Side-chain substitutions in a minibinder against an antibiotic biosynthesis monooxygenase

The target was an antibiotic biosynthesis monooxygenase from the Bacteroidota/Chlorobiota group, or possibly one domain of it. Its site combined helix, strand and loop, and the binder was a helical protein of 79 residues. All structures and binding effects described here came from computation, not from measurement.

Target sequence: MLTRIVKMTFKEDKLEDFRRIFERSIDKIRSFEGCTYVELSRDTHRKNVYFTYSKWTSEEMLNAYRNSKMFRSTWSEVKKLFAEPPEAHSLYTVHSSEEKVKV

Starting binder sequence: QSRLSARVRELLRWLFAYVRMQPPPSAAVEQADNPVERAFLREYARRVEAAGNLSEAEQRRVMEEVGEEFADELERLLQ

The predicted pose of the binder on its target:
């Protein structure tokens, strides 16, 4: 299981454009083979900074998505909206813990 | 001796971020907006893919090296 995190910093007057693009894309991304989770989050203080958090069954599946026509089309629109270059990381979990669920 | 202006350095920051979003590096060539960027990205991709298994830092260094070689062309693109 692979975690993908993408940090995006948008021009403040382009936030609505980004929101519209992502709203029409999120379900398509989630439906891509190997994608098991997609979440969009915003920095608590910098309102123009967003993170996508996604989970993939393998790096090969993530790379197939990143090479897809869907990604290419979405990316060509989104890249015009950035105020700063995006940052992306593909991660394996090294350690995790969670609060015990009461039974 | 660096020939890169601040403006070209900024362009390279954007191109590096863009190329890293879609593997392999050669995939970015087809999405380039103009012929100068395509030629630049083609050479960058050729070197990175030929070397194999480069770290992010090593890939960034290649971007800078090719940027120096394309400096005049990239500068004209931004004018």
């Amino acid at each position: 299981m692979l975690t993908r995190i993408v940090k995006m910093t948008f021009k403040e007057d382009k936030l609505e454009d980004f929101r519209r693009i992502f709203e029409r894309s999120i379900d398509k991304i989630r439906s891509f083979e190997g994608c098991t989770y997609v979440e969009l989050s915003r920095d608590t203080h910098r309102k123009n900074v967003y993170f996508t958090y996604s989970k993939w069954t393998s790096e090969e599946m993530l790379n197939a998505y990143r090479n897809s026509k869907m990604f290419r089309s979405t990316w060509s629109e989104v890249k015009k909206l950035f105020a700063e270059p995006p940052e992306a990381h593909s991660l394996y979990t090294v350690h995790s813990s969670e609060e015990k669920v009461k039974v | 001796q660096s020939r890169l202006s601040a403006r070209v350095r900024e362009l390279l920051r954007w191109l590096f971020a863009y190329v890293r979003m879609q593997p392999p590096p050669s995939a970015a060539v087809e999405q380039a907006d103009n012929p100068v960027e395509r030629a630049f990205l083609r050479e960058y991709a050729r070197r990175v893919e030929a070397a194999g298994n480069l770290s992010e830092a090593e890939q960034r260094r290649v971007m800078e090296e090719v940027g120096e070689e394309f400096a005049d062309e990239l500068e004209r693109l931004l004018q």

The helical part of the target's site carried Asn63, Arg66, Asn67, Phe71, Arg72, Trp75, Ser76 and Lys79. Strands contributed Arg4, Val6 and Ala88, and a loop ran from Phe82 to Pro86. The starting binder met this surface with Arg13, Trp14, Ala17, Tyr18, Arg20 and Met21 of its first helix, and with Gln22 and Pro23 of the following loop. Each variant was made from the running best, initially the starting design, and compared with it.

1. In silico, valine in place of Ala17 with glutamate in place of Met21 sharply lowered affinity for the target. Binder Ala17 had rested against target Pro85 and Pro86, while Met21 had lain against target Val6 and Trp75. The variant could not be placed reliably. A branched side chain may have crowded the prolines, or a charge may have suited methionine's nonpolar surroundings poorly. The starting design was kept.

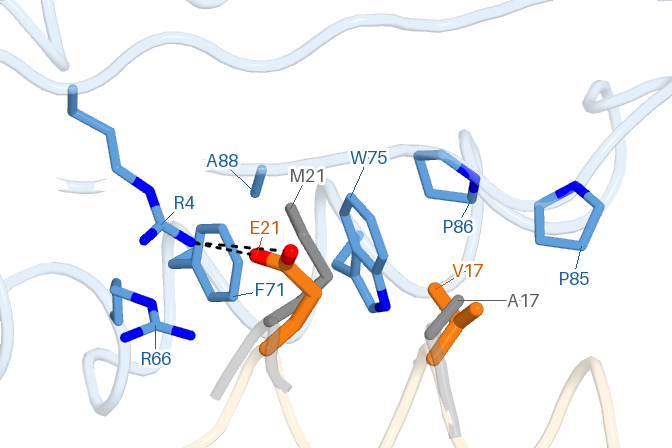
Glutamate for Met21 and valine for Ala17 near target Trp75, Pro85 and Pro86, with old side chains gray, new ones orange and target residues blue. In every panel, a dashed line is a polar contact in that particular model; a bond that most other predictions lack is treated as absent in the text.

2. Leucine in place of Arg13, Met21 and Ala27, together with isoleucine in place of Ala17, was evaluated for binding, and the prediction was strongly unfavorable. Binder Arg13 had touched target Pro85, whereas Ala27, in the second helix, had made no lasting contact. No dependable binding arrangement emerged, and the set was dropped. Positions 17 and 21 had again changed together, so neither could be singled out.

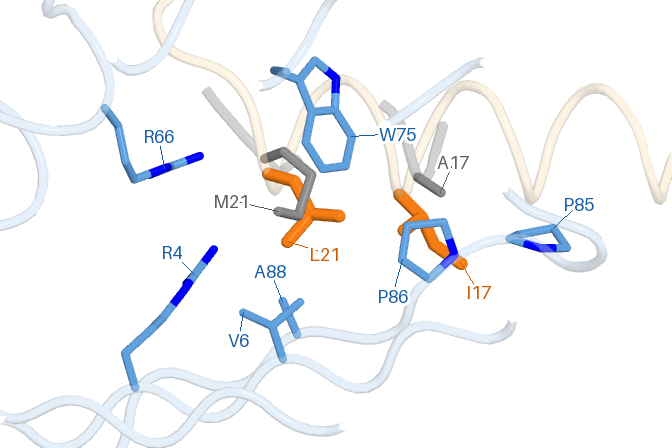
Leucine for Met21 and isoleucine for Ala17, with target Val6, Trp75, Pro85 and Pro86.

3. The predicted outcome of leucine in place of Trp14 was a large loss of binding. The binder's tryptophan had spread across the target loop from Phe82 to Pro85, and without it the position of the binder became uncertain. Leucine is also hydrophobic, so the broad, flat indole ring was probably what mattered. Trp14 stayed.

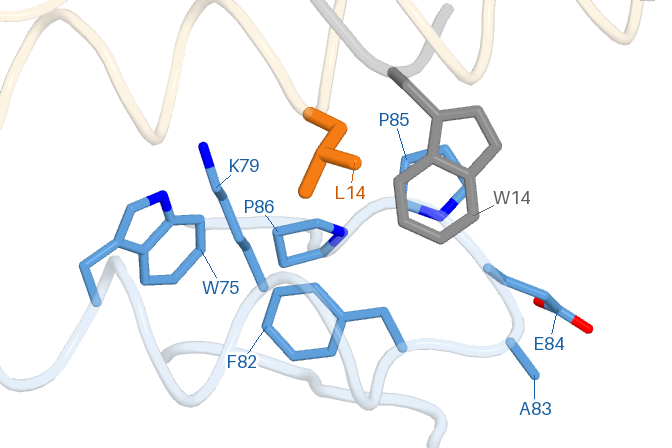
Leucine for Trp14 beside target Phe82, Ala83, Glu84 and Pro85.

4. In silico, valine in place of Arg3 left affinity about the same. Neither side chain engaged the target from this loop position near the binder's amino terminus, which presumably explained the indifference. The substitution was not retained.

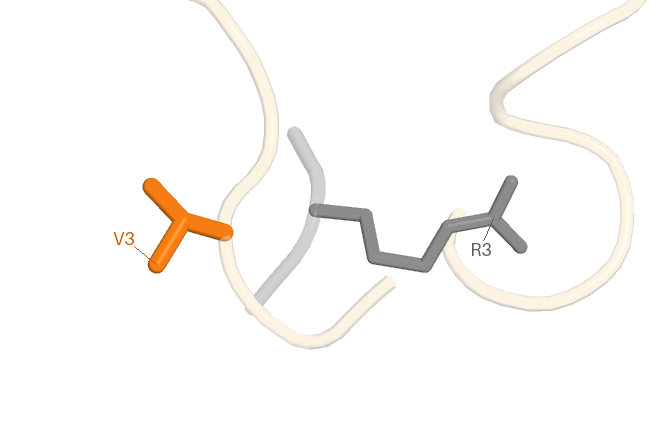
Valine for Arg3, with the old binder laid onto the new pose and no target residue near enough to draw.

5. Glutamate in place of Tyr18 was assessed, and the predicted effect on binding was neutral. The binder's tyrosine had leaned against target Trp75 and Lys79. Glutamate addressed the same two residues through a hydrogen bond to the tryptophan and a salt bridge with the lysine. Polar bonds apparently made up for the lost ring, and the running best was unchanged.

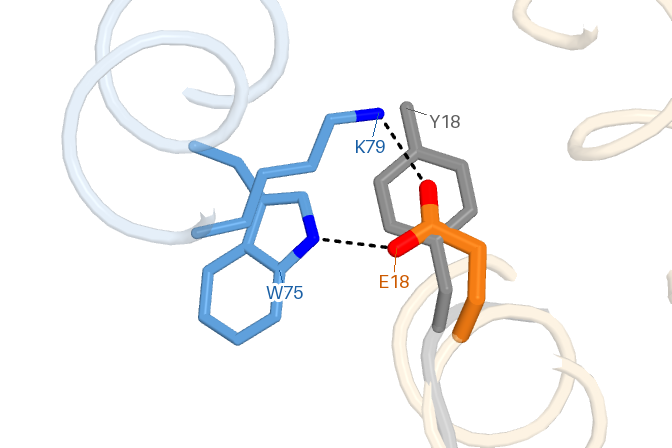
Glutamate for Tyr18 with target Trp75 and Lys79.

6. For methionine in place of Trp14 with leucine in place of Ala17, the computed outcome was a large loss. The contacts of these binder residues with the target loop gave way to an ill-defined complex. Removing the tryptophan had been enough to do this in variant 3, so the result said little about leucine at position 17. Both were discarded.

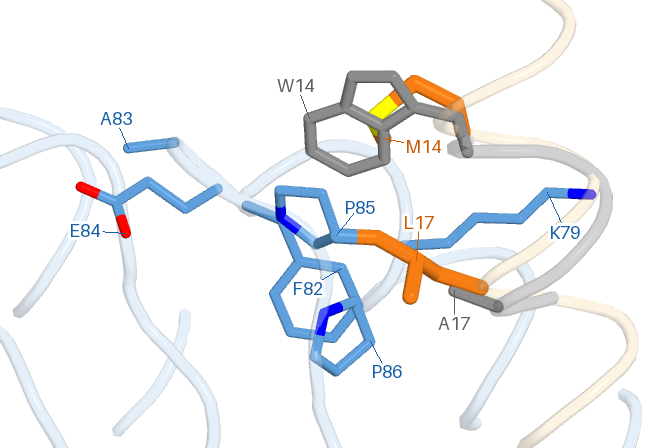
Methionine for Trp14 and leucine for Ala17 along target Phe82 to Pro86.

7. In silico, leucine in place of Tyr18 raised affinity. The binder's leucine kept the contact with target Trp75 and exchanged Lys79 for Phe82 and Pro86. A compact nonpolar side chain seemed to fit among these three rings better than tyrosine had. This variant became the running best.

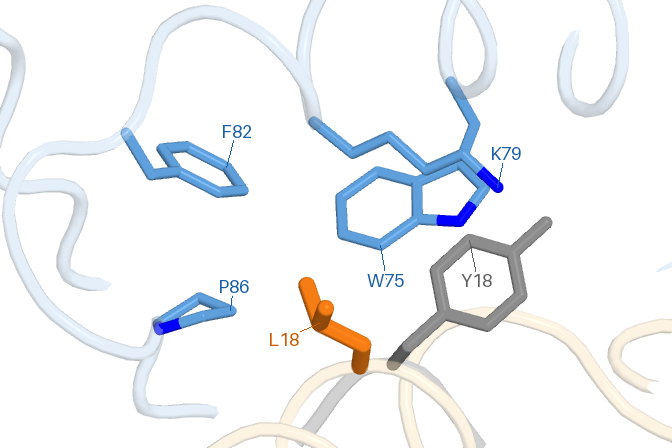
Leucine for Tyr18 among target Trp75, Lys79, Phe82 and Pro86.

8. Glutamate in place of Leu18 with glutamine in place of Arg20 was evaluated, and the prediction for binding was unfavorable. Binder Glu18 again bonded to target Trp75 and Lys79 but gave up Phe82 and Pro86. Position 20 kept its hydrogen bond to target Arg66, which ran through the backbone. Binder Met21 traded target Pro86 for Phe71, Ala17 left target Pro85, and Gln31 lost a hydrogen bond to target Lys79. In light of variants 5 and 7, losing the leucine was the likelier cause. The running best stood.

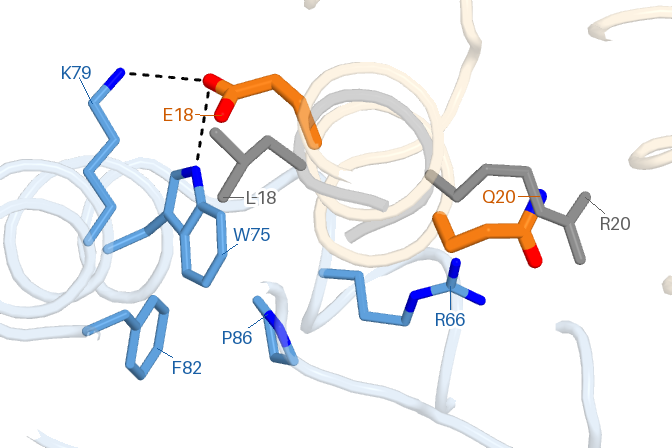
Glutamate for Leu18 and glutamine for Arg20, with target Arg66, Trp75, Lys79, Phe82 and Pro86.

9. The modelled outcome of glutamate in place of Pro35 was essentially no change in binding. This position in the binder's third helix stayed clear of the target, so the added charge had no partner there. Proline was kept.

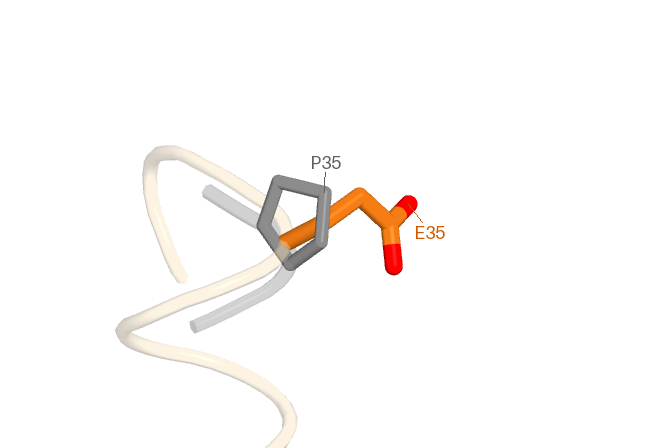
Glutamate for Pro35, with no target residue near enough to draw.

10. In silico, glutamate in place of Leu18, glutamine in place of Arg20, phenylalanine in place of Gln22 and isoleucine in place of Leu41 together raised affinity. The first two formed the same bonds as in variant 8, which pointed to the other pair. Binder Gln22 had touched target Phe71, Arg72 and Trp75, and phenylalanine now lay against the two aromatic residues. Binder Met21 also exchanged target Pro86 for Phe71 and Ala88, and Pro23 gained target Asn63. Since position 41, in the third helix, lay off the interface, ring-to-ring packing by Phe22 was the most plausible source of the gain, although it was not tested alone. All four substitutions entered the running best.

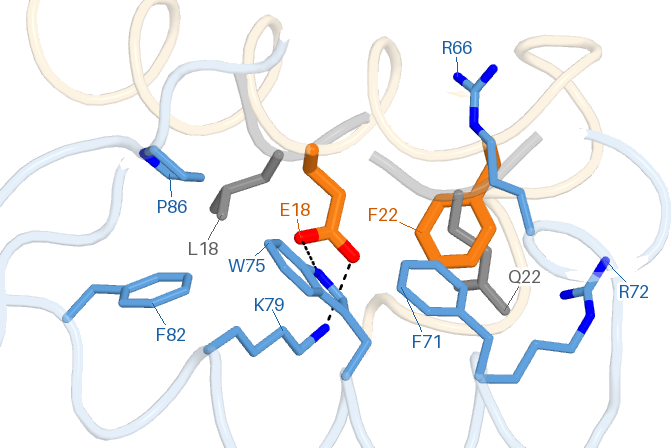
Phenylalanine for Gln22 and glutamate for Leu18, with target Phe71, Arg72, Trp75 and Lys79.

11. Leucine in place of Glu64 was examined, and the predicted effect on binding was favorable. Neither residue reached the target from the binder's fourth helix. Elsewhere, binder Phe22 gained contact with target Arg72, and Gln31 formed hydrogen bonds to target Arg72 and Ser76. The effect was presumably indirect, and the contacts did not reveal how it arose. Leu64 was carried forward.

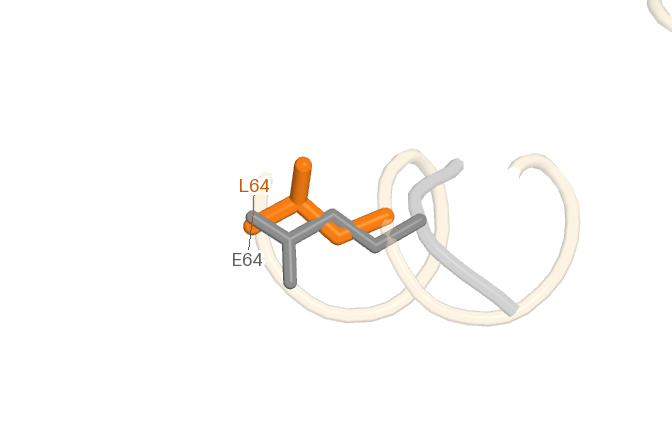
Leucine for Glu64, with no target residue close enough to show.

12. With asparagine in place of Glu18 and arginine in place of Gln31, the predicted outcome was a large loss of binding. Neutral Asn18 kept the hydrogen bond to target Trp75 but not the salt bridge with Lys79. In the binder's second helix, Gln31 had bonded to target Arg72, Ser76 and Lys79, whereas arginine merely brought a positive charge near Arg72. Binder Ala27 also lost its backbone hydrogen bond to that residue. Both substitutions made the binder less complementary to a positive patch, and either could have been responsible. Neither was kept.

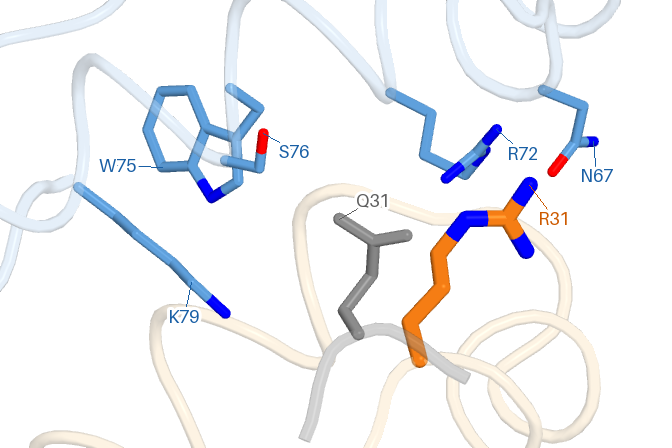
Arginine for Gln31 near target Arg72, Trp75, Ser76 and Lys79.

13. In silico, histidine in place of Glu18, tyrosine in place of Phe22, leucine in place of Ala27 and arginine in place of Glu30 greatly lowered affinity. Binder His18 no longer held target Trp75 or Lys79, and Tyr22 retained only target Phe71. Ala27 had bonded to target Arg72 and Glu30 had grazed it, but their replacements met target Asn67 instead. Binder Gln31 lost its bonds to target Ser76 and Lys79, while Gln20 gained a backbone bond to target Arg4. The pattern suggested that the binder had shifted across the site, with no single cause identifiable. The set was dropped.

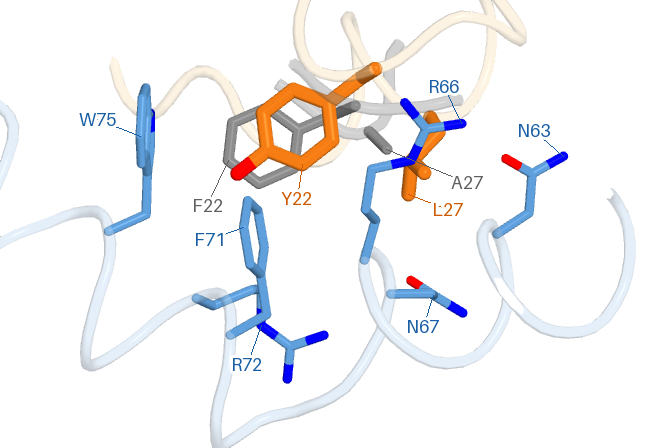
Tyrosine for Phe22 and leucine for Ala27, with target Asn67, Phe71, Arg72 and Trp75.

14. Alanine in place of both Arg13 and Glu18, tyrosine in place of Gln20 and leucine in place of Pro23 were evaluated together, and the binding prediction was strongly unfavorable. The variant found no well-defined position on the target. Binder Arg13 had only brushed target Pro85, but Glu18 had supplied a salt bridge, Gln20 had bonded to target Arg66, and Pro23 had nestled against target Asn63 and Arg66. Losing the proline might also have loosened the binder's loop. The causes could not be separated, and the running best remained.

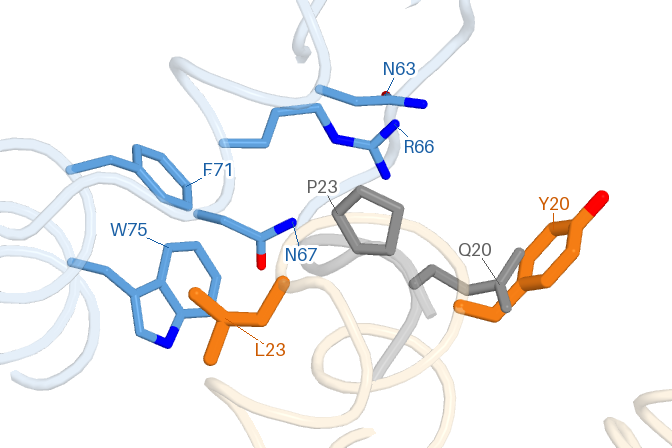
Leucine for Pro23 and tyrosine for Gln20 near target Asn63, Arg66 and Asn67, with the variant laid onto the earlier design's pose.

15. For asparagine in place of Pro24 with methionine in place of Gln31, the computed outcome was improved binding. Binder Met31 gave up glutamine's hydrogen bonds to target Arg72 and Ser76, lay against both residues and Trp75, and kept the backbone bond to Lys79. Binder Glu30 gained a salt bridge with target Arg72, Phe22 a backbone bond to target Arg66, and Met21 contact with target Val6, while Pro23 lost its bond to target Asn67. Methionine's flexible, uncharged chain probably suited this surface, but Asn24, though not in contact, may have helped by reshaping the binder's loop. Both joined the running best.

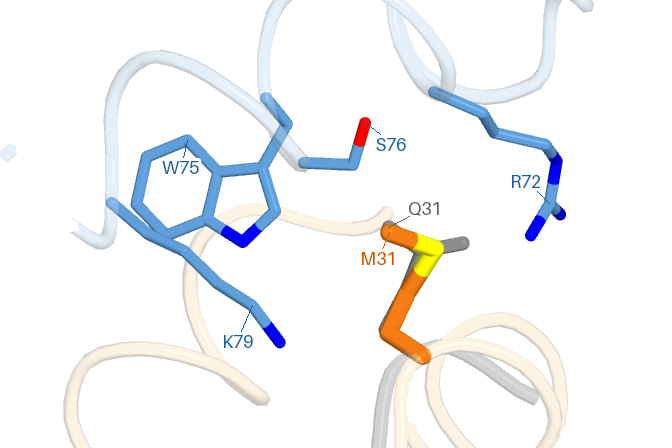
Methionine for Gln31 with target Arg72, Trp75, Ser76 and Lys79.

16. In silico, arginine in place of Glu18 with valine in place of Phe22 lowered affinity steeply. Binder Arg18 set a like charge beside target Lys79, where there had been a salt bridge. Val22 kept the backbone bond to target Arg66 but no longer reached Phe71, Arg72 or Trp75. Repulsion and lost packing probably both contributed, and the pair was discarded.

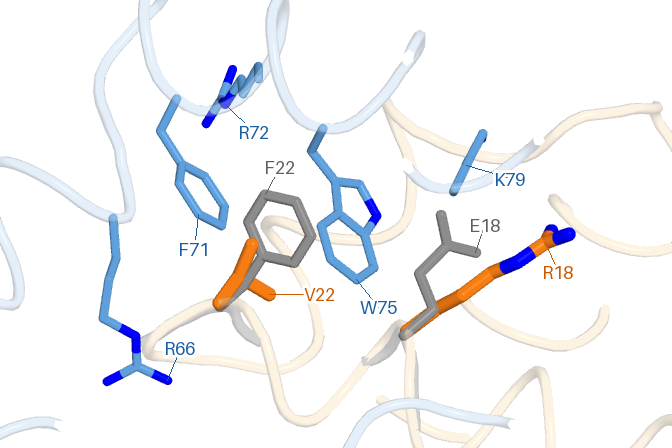
Valine for Phe22 and arginine for Glu18, with target Phe71, Arg72, Trp75 and Lys79.

17. Valine in place of Arg13 was assessed, and the predicted effect on binding was neutral. Both side chains touched target Pro85, suggesting that this contact did not need a charge. Binder Met21 lost contact with target Phe71 at no evident cost. Arginine was kept.

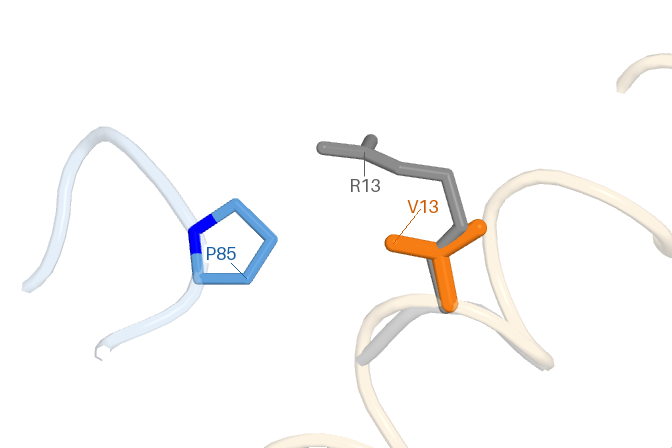
Valine for Arg13 beside target Pro85.

The best design overall was variant 15, with a confidently modelled interface and far better predicted binding than the start. It carried the substituted residues Glu18, Gln20, Phe22, Asn24, Met31, Ile41 and Leu64, and its Asp33 formed a second salt bridge with target Lys79.

Final binder sequence: QSRLSARVRELLRWLFAEVQMFPNPSAAVEMADNPVERAFIREYARRVEAAGNLSEAEQRRVMLEVGEEFADELERLLQ

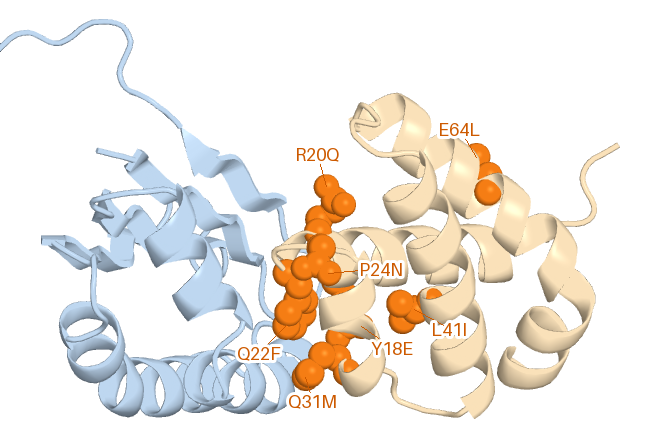
The whole final complex, with the target pale blue, the binder pale orange and side chains that differ from the start as orange spheres.

The predictions favored a nonpolar center flanked by acidic residues. The clearest preference was for tryptophan at binder position 14, covering the target loop. Small Ala17 against the target's prolines, Met21 against target Val6, Phe71, Trp75 and Ala88, and Pro23 against target Asn63, Arg66 and Asn67 also looked worth preserving, although they were only ever changed in combination. Phenylalanine at 22 and methionine at 31, both against target Arg72 and Trp75, each arrived in an improved variant. Position 18 accepted either leucine for packing or glutamate for bonding to target Trp75 and Lys79, with leucine ahead when each was tried alone. Binder Glu30 and Asp33 answered the charges of target Arg72 and Lys79. Positions 3, 13 and 35 tolerated the single substitutions tried, and Leu64 helped from outside the interface. The predictions argued against removing the ring at 14 and, less directly, against enlarging 17, replacing Met21, shrinking 22, or facing the target's basic patch with arginine at 18 or 31.